# Designing a minibinder against a DUF7678 domain

The target is a DUF7678 domain-containing protein from Bacillaceae, and the sequence here may be just one domain of it. Its binding site spans strands and loops, mixing aromatic side chains with charges of both signs.

Target sequence: MRKIKLNYFPNDSNWVGGTIEDLEFEAKVFDEPSKYGIYGGKVSKLSIDGIANYDRGWEFGEDEPFVKDVVEFLEDSTKRFGGGF

Starting binder, a helical protein of 93 residues: PSAAERFLARVRATPEGRRLVEEMRRLLAAAGIELTEEMAAVLITDIGGGNSVSDEQVAAVEARVSPEQLRVLKRVMRDLRRKYRELLAALAR

This is the structural model for those sequences.
Amino acid sequence: MRKIKLNYFPNDSNWVGGTIEDLEFEAKVFDEPSKYGIYGGKVSKLSIDGIANYDRGWEFGEDEPFVKDVVEFLEDSTKRFGGGF
Amino acid sequence: PSAAERFLARVRATPEGRRLVEEMRRLLAAAGIELTEEMAAVLITDIGGGNSVSDEQVAAVEARVSPEQLRVLKRVMRDLRRKYRELLAALAR
Repeated sequence: MRKIKLNYFPNDSNWVGGTIEDLEFEAKVFDEPSKYGIYGGKVSKLSIDGIANYDRGWEFGEDEPFVKDVVEFLEDSTKRFGGGF
Repeated sequence: PSAAERFLARVRATPEGRRLVEEMRRLLAAAGIELTEEMAAVLITDIGGGNSVSDEQVAAVEARVSPEQLRVLKRVMRDLRRKYRELLAALAR
């Protein structure tokens, strides 16, 4: 399992940032899934430094394994807090 | 005024926010993208203002440009988010 650490989380916004291994990521996460989210989920934007970018559609990096790990981590985190962080 | 217009007004009330807005307009104009005030409010709120704009609202703005321009638009807004993250977080509170 890859090491994921959050550096900040959304109290007043939908933005969350952190690291996966040594790479920084930032994501925009809504309280509810939508058709614009990755795989119809809650993660609406994702940037993993230099390897992936999703913004209402893939720019690049769709097949990167770190993407699945980060998305699953973020989706699990919202589950623990009743649909939010 | 809309929630996005209110957030843009908060951004413009600071010197750093005024620089963000000017940089956004300059970079997008170089790609032939001219923003209305409404479009600017939606895009800036999308990168900073939390739940004030929906993905549907942003997609409607993005539909006003060509596919080639859209790639530039998304790159510019992503870079501006990264550059001004702390300002935008402070203003979203």

All structures and binding outcomes here are computed predictions, not measurements. Each round makes several swaps in the parent sequence, the best binder so far, and is compared with it. Swaps always refer to the binder. Both chains start with a D55, so watch which chain is named.

## Helix 4 and its neighbours

Round 1. What happens with A59V in helix 4 and R78S in helix 5?

Result: Affinity is expected to stay about the same, so the parent sequence stands. Valine rests against target Y36 just as alanine does. Serine gives up the contact of binder R78 with target N53, which suggests that this contact is dispensable here.

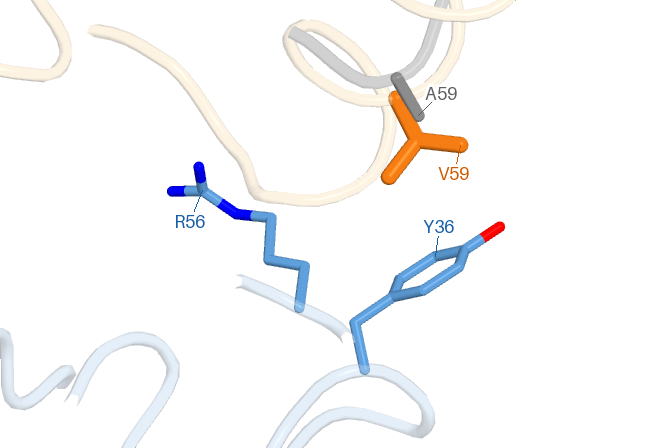
A59V beside target Y36 and R56, with the old side chain gray, the new one orange and target residues blue. Only one of the repeated predictions is pictured each time, with dashes for its possible hydrogen bonds; the discussion ignores those that don't recur across predictions.

Round 2. How does the binder fare with N51D in the loop before helix 4, plus D55L, V58D and E62A in that helix?

Result: The set is expected to reduce affinity greatly and is dropped. Position 51 loses its hydrogen bonds to target N14. Leucine at 55 still touches target Y36, but cannot keep aspartate's hydrogen bond to target S44 or its salt bridge to target R56. Binder D58 gains a bridge to that arginine while A62 loses one. The net loss of polar contacts may be responsible.

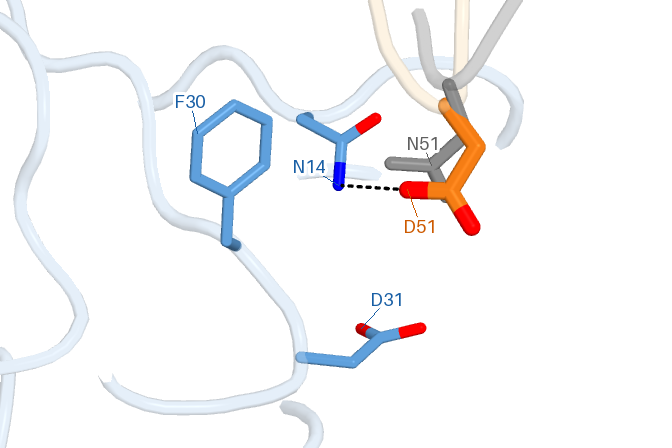
N51D with target N14, F30 and D31.

Round 3. What do E56R in helix 4 and R82Q in helix 5 do?

Result: No real change in affinity is expected, and the parent sequence stays. Binder E56 lies against target Y36, whereas arginine only grazes it. Glutamine at 82 loses a faint contact with target S47. Neither contact appears essential.

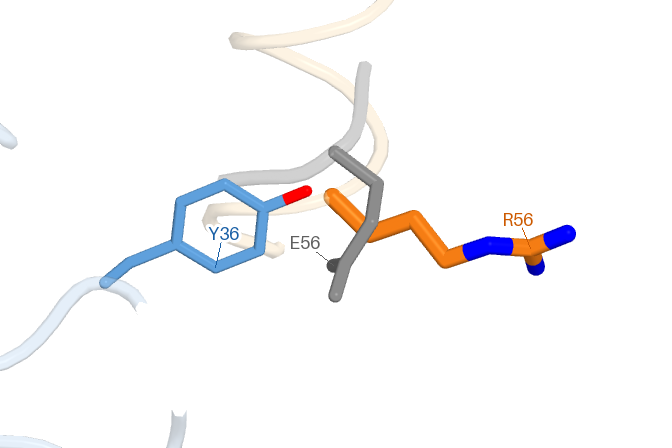
E56R next to target Y36.

## Helix 5 and the target's acidic residues

Round 4. What follows from V53F in the loop and K74L in helix 5?

Result: This pair is expected to reduce affinity sharply and is discarded. Binder K74 hydrogen-bonds to the backbone of target D55 and forms a salt bridge with target E59. Leucine still touches target D55 but can do neither job, a plausible cause of the drop. Phenylalanine at 53 also loses valine's light touch on target F30.

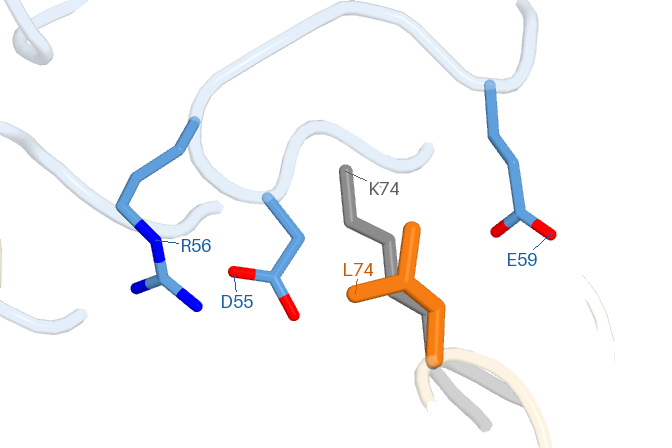
K74L with target D55, R56 and E59.

Round 5. How do K74H and R81Q, both in helix 5, compare?

Result: They are expected to reduce affinity, so neither is kept. Histidine hydrogen-bonds to target E59, but lysine's salt bridge and backbone bond are gone. Glutamine at 81 stays against target W15 and loses the bridge to target E26, which binder R82 takes up. Removing positive charge opposite acidic residues probably costs more than this rearrangement recovers.

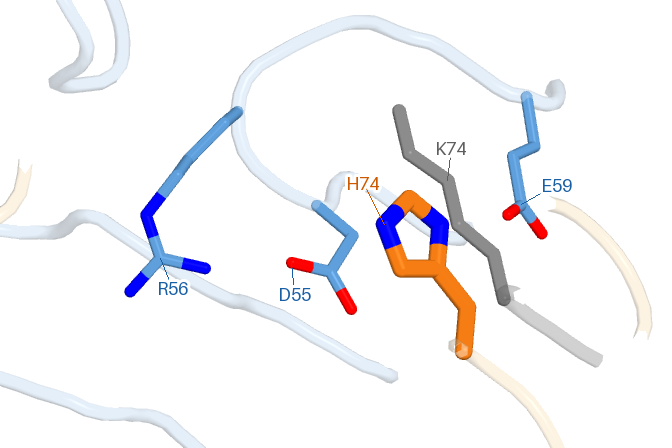
K74H with target D55, R56 and E59.

## Helix 3 and the loop that follows

Round 6. What is the effect of D46E in helix 3 with R71L in helix 5?

Result: The swaps are expected to reduce affinity and are set aside. Binder D46 forms salt bridges with target K28, K45 and R56. Glutamate keeps them, but its longer side chain also comes near the negative target D55. Leucine at 71 loses a faint contact with target E59, and binder K74 loses its bridge to that residue. Either swap could be responsible.

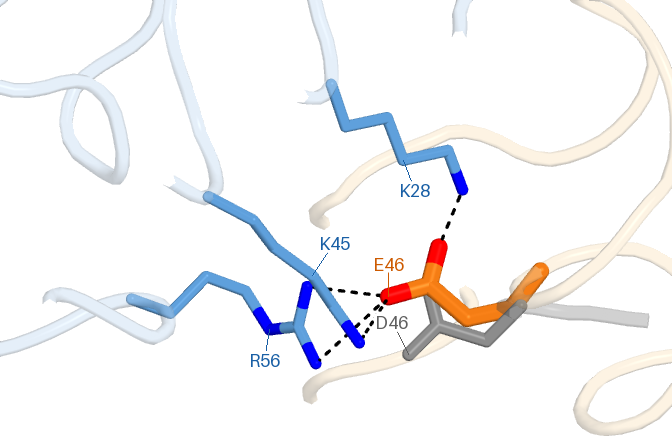
D46E among target K28, K45 and R56.

Round 7. What about N51E in the loop and M77K in helix 5?

Result: Together they are expected to enhance affinity, and both enter the parent sequence. Methionine at 77 has no lasting target contact, while lysine forms a salt bridge with target D55, despite lying near the positive target K45. Glutamate at 51 gives up the hydrogen bonds to target N14. The new bridge is a tempting explanation, but this round cannot separate the swaps.

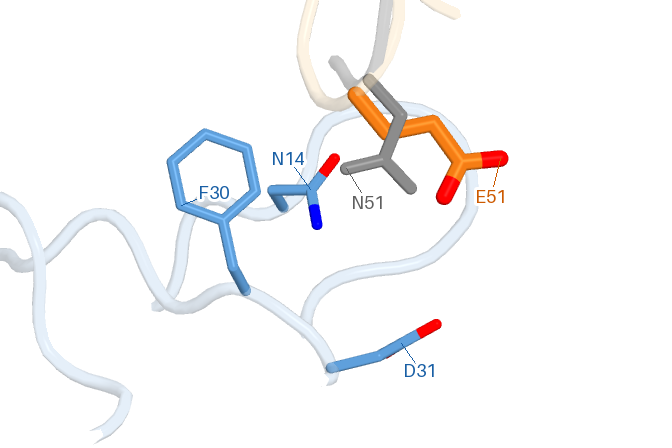
N51E with target N14, F30 and D31.

## Around target R56

Round 8. What comes of D55N in helix 4 and K74R in helix 5?

Result: This pair is expected to enhance affinity and is carried forward. Asparagine at 55 stays against target F30 and Y36, trading a hydrogen bond to target S44 for one to target R56. Arginine at 74 keeps lysine's bonds to the backbone of target D55 and R56, and adds contact with target G57. Its broad, flat tip, rich in hydrogen-bond donors, may suit this exposed backbone.

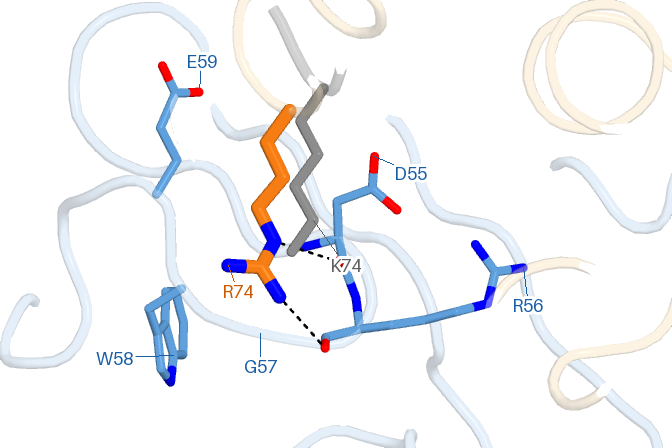
K74R along target D55, R56, G57, W58 and E59.

Round 9. What happens with D46E and I47V in helix 3, plus E56K and A59R in helix 4?

Result: The combination is expected to reduce affinity severely and is not adopted. The binder cannot be placed reliably, so its new contacts are unknown. In the parent sequence, D46 pairs with the target's basic cluster, I47 brushes target W15 and K45, and E56 and A59 touch target Y36. Adding positive charge near target R56 might be unfavorable.

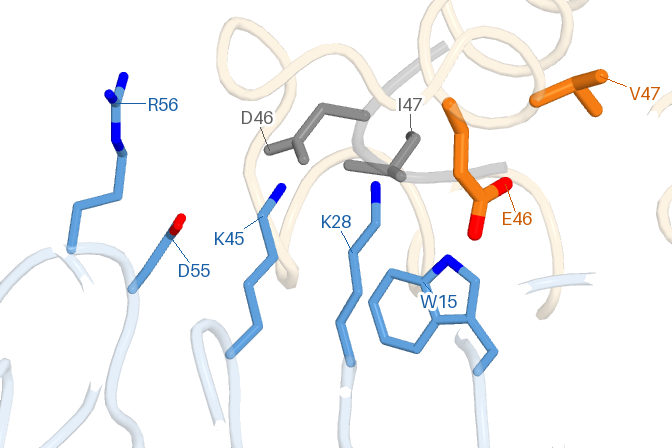
D46E and I47V with target W15, K28, K45, D55 and R56.

Round 10. How does the binder respond to A13R in helix 1, M24N in helix 2, V58Y in helix 4 and A92R in helix 5?

Result: These are expected to reduce affinity greatly, and the parent sequence is retained. Tyrosine at 58 touches target R56, as valine does, and adds a hydrogen bond to target K45. However, the binder shifts, and its D46 loses the backbone bond to target K28 and the bridge to target R56. The bulky ring may force that move. Positions 13 and 24 lie off the interface, though they could affect folding, and 92 loses a faint contact with target D12.

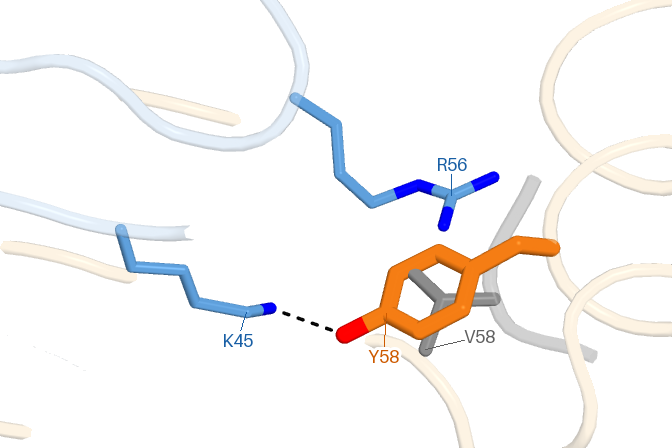
V58Y beside target K45 and R56.

## The loop facing target N14 and F30

Round 11. What do A3P in helix 1 and S54T in the loop do?

Result: Expected affinity is essentially unchanged, and so is the parent sequence. Position 3 stays clear of the target, and threonine skims target F30 much as serine does. The bridge from binder R82 to target D49 disappears without evident cost.

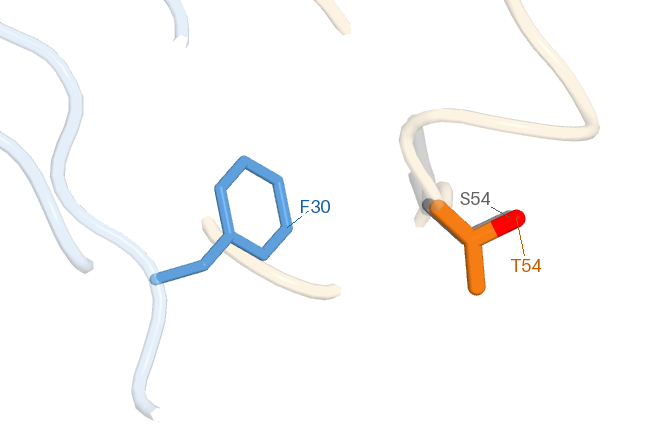
S54T next to target F30.

Round 12. What about V11S in helix 1, E51D and S52E in the loop, and K77F in helix 5?

Result: Affinity is expected to hold level, and the swaps are not kept. Binder D51 gains a backbone bond to target N14 and contact with target F30, but sits near the like-charged target D31. Phenylalanine at 77 gives up the bridge to target D55, along with lysine's closeness to target K45 and R56. Gains and losses may cancel. Positions 11 and 52 make no lasting contact.

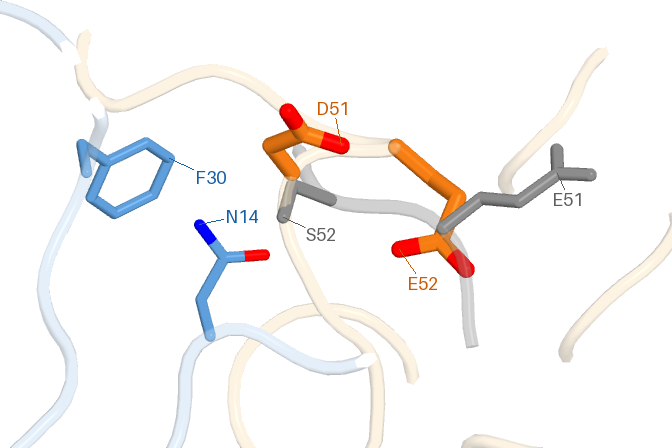
E51D and S52E near target N14 and F30, with the old binder laid onto the new pose.

Round 13. What follows from E51R in the loop and R81A in helix 5?

Result: The pair is expected to reduce affinity steeply and is dropped. Arginine at 51 gains hydrogen bonds to target S13, N14 and F85, and a salt bridge to target D31. Alanine at 81 loses both the contact with target W15 and the bridge to target E26. Together with round 5, this suggests that binder R81 matters, although neither round changes it alone.

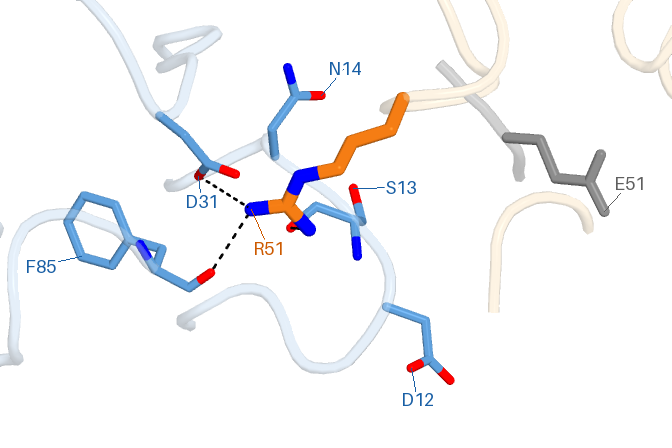
E51R with target D12, S13, N14, D31 and F85, the old binder laid onto the new pose.

## The cluster of target K28, K45 and R56

Round 14. How do D46Y in helix 3, V53W in the loop, and R71K and R78N in helix 5 fare?

Result: They are expected to reduce affinity drastically and are discarded. No dependable binding arrangement emerges. In the parent sequence, V53 grazes target K28 and F30, while R71 and R78 engage target E59. Replacing binder D46 with a large neutral ring removes the charge that matches the basic cluster, one possible cause among several.

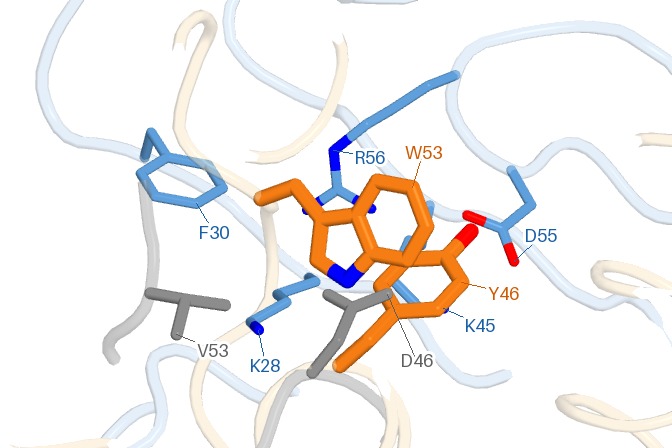
D46Y and V53W near target K28, F30, K45, D55 and R56, with the variant laid onto the earlier design's pose.

Round 15. What is the effect of D46E in helix 3 with G50A in the loop?

Result: This is expected to reduce affinity, so the parent sequence remains. Glutamate keeps aspartate's salt bridges and lies against target K45 and R56, while alanine at 50 just reaches target D12. These contacts do not explain the decline. Still, D46E also features in rounds 6 and 9, suggesting that the shorter acid fits better.

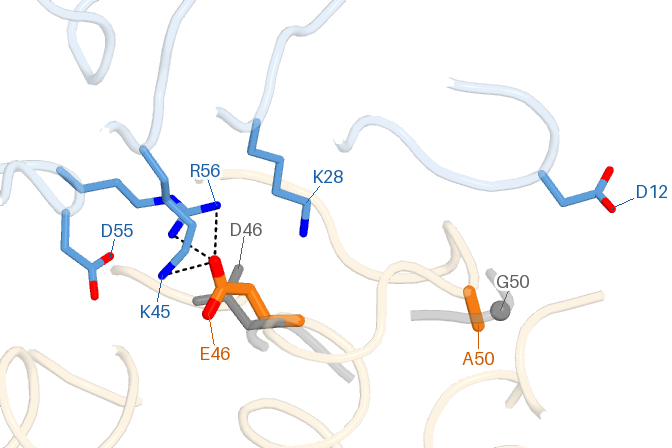
D46E and G50A with target D12, K28, K45, D55 and R56.

Round 16. What comes of D46N in helix 3 and R75K in helix 5?

Result: These swaps are expected to reduce affinity greatly and are not kept. Asparagine is about the size of aspartate and keeps the backbone bond to target K28, but loses the bridges to target K28, K45 and R56. Position 75 only brushes target E59 before and after, so the missing negative charge is the likelier cause.

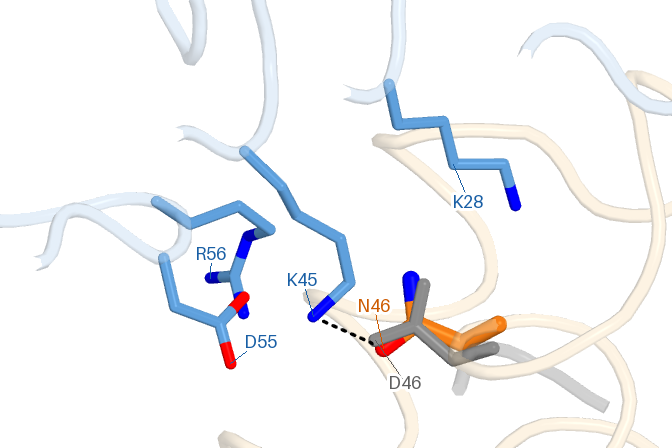
D46N among target K28, K45, D55 and R56.

## Target Y36 and the loop from R56 to E59

Round 17. What happens with A13R in helix 1, V53P in the loop, A59S in helix 4 and A89D in helix 5?

Result: The set is expected to enhance affinity and becomes the parent sequence. Where alanine simply touches target Y36, serine hydrogen-bonds to it and to target R56. Proline at 53 has no lasting contact but may stiffen the loop, and neighbouring binder S52 now bonds to target K28 and touches target F30. Binder D46 loses its bridge to target R56, and positions 13 and 89 stay off the interface. No single swap can claim the gain.

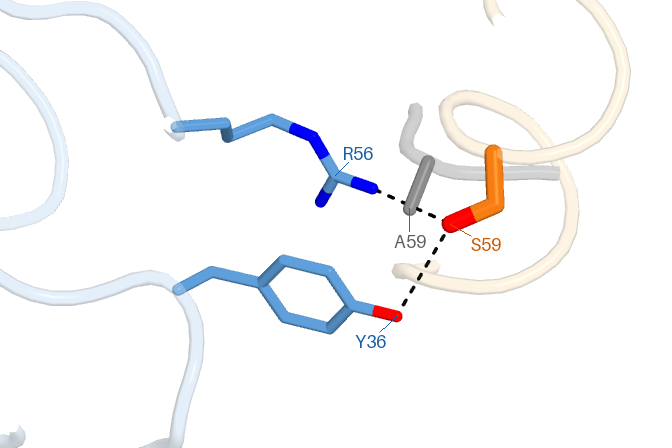
A59S beside target Y36 and R56.

Round 18. What do E62R in helix 4 and R71L, R74I and K77L in helix 5 do?

Result: They are expected to reduce affinity sharply and are dropped. The binder's placement becomes uncertain. In the parent sequence, E62 pairs with target R56, K77 pairs with target D55, and R71 and R74 bond to the target's backbone. Hydrocarbon side chains cannot make such bonds, and arginine at 62 would probably repel target R56.

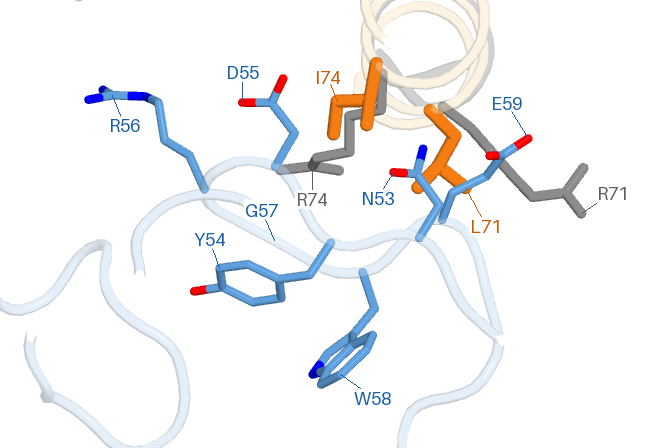
R74I and R71L along target N53 to E59, with the variant laid onto the earlier design's pose.

## What this target wants

The best design overall comes from round 17 and carries A13R, N51E, V53P, D55N, A59S, K74R, M77K and A89D. Its interface is confidently modelled, and the swaps are expected to enhance affinity greatly over the start.

Final sequence: PSAAERFLARVRRTPEGRRLVEEMRRLLAAAGIELTEEMAAVLITDIGGGESPSNEQVSAVEARVSPEQLRVLRRVKRDLRRKYRELLDALAR

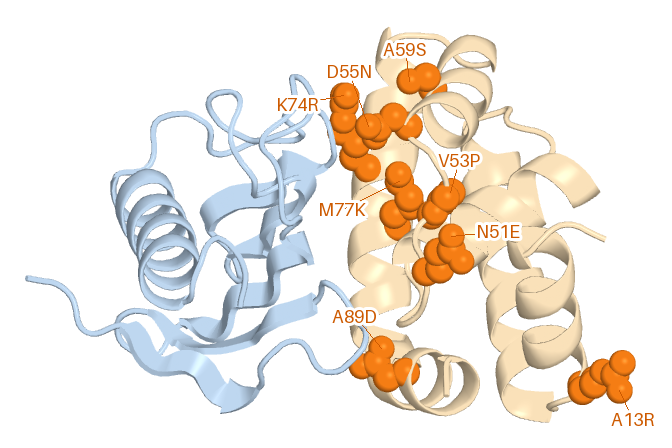
The whole final complex, with the target pale blue, the binder pale orange and side chains that differ from the start as orange spheres.

The predictions favor a polar interface with matched charges. Binder position 46 is best served by aspartate, facing target K28 and K45. Helix 4 surrounds target Y36 and R56 with modestly sized hydrogen-bonding groups at 55 and 59, a compact valine at 58 and an acid at 62. On helix 5, the favored residues are arginine at 74, reaching the target backbone from D55 to G57, and arginine at 81, lying against target W15 and pairing with target E26. Binder R71, R75 and K77 add contacts with target E59 and D55, though K77 appears replaceable.

The predictions argue against lengthening or neutralizing binder D46, putting hydrophobic residues at 74, removing the charge at 81, and placing bulky rings at 53 or 58. Because every round combines swaps, these preferences remain inferences. Extra contacts alone are a poor guide, since several variants gain them and are still expected to reduce affinity.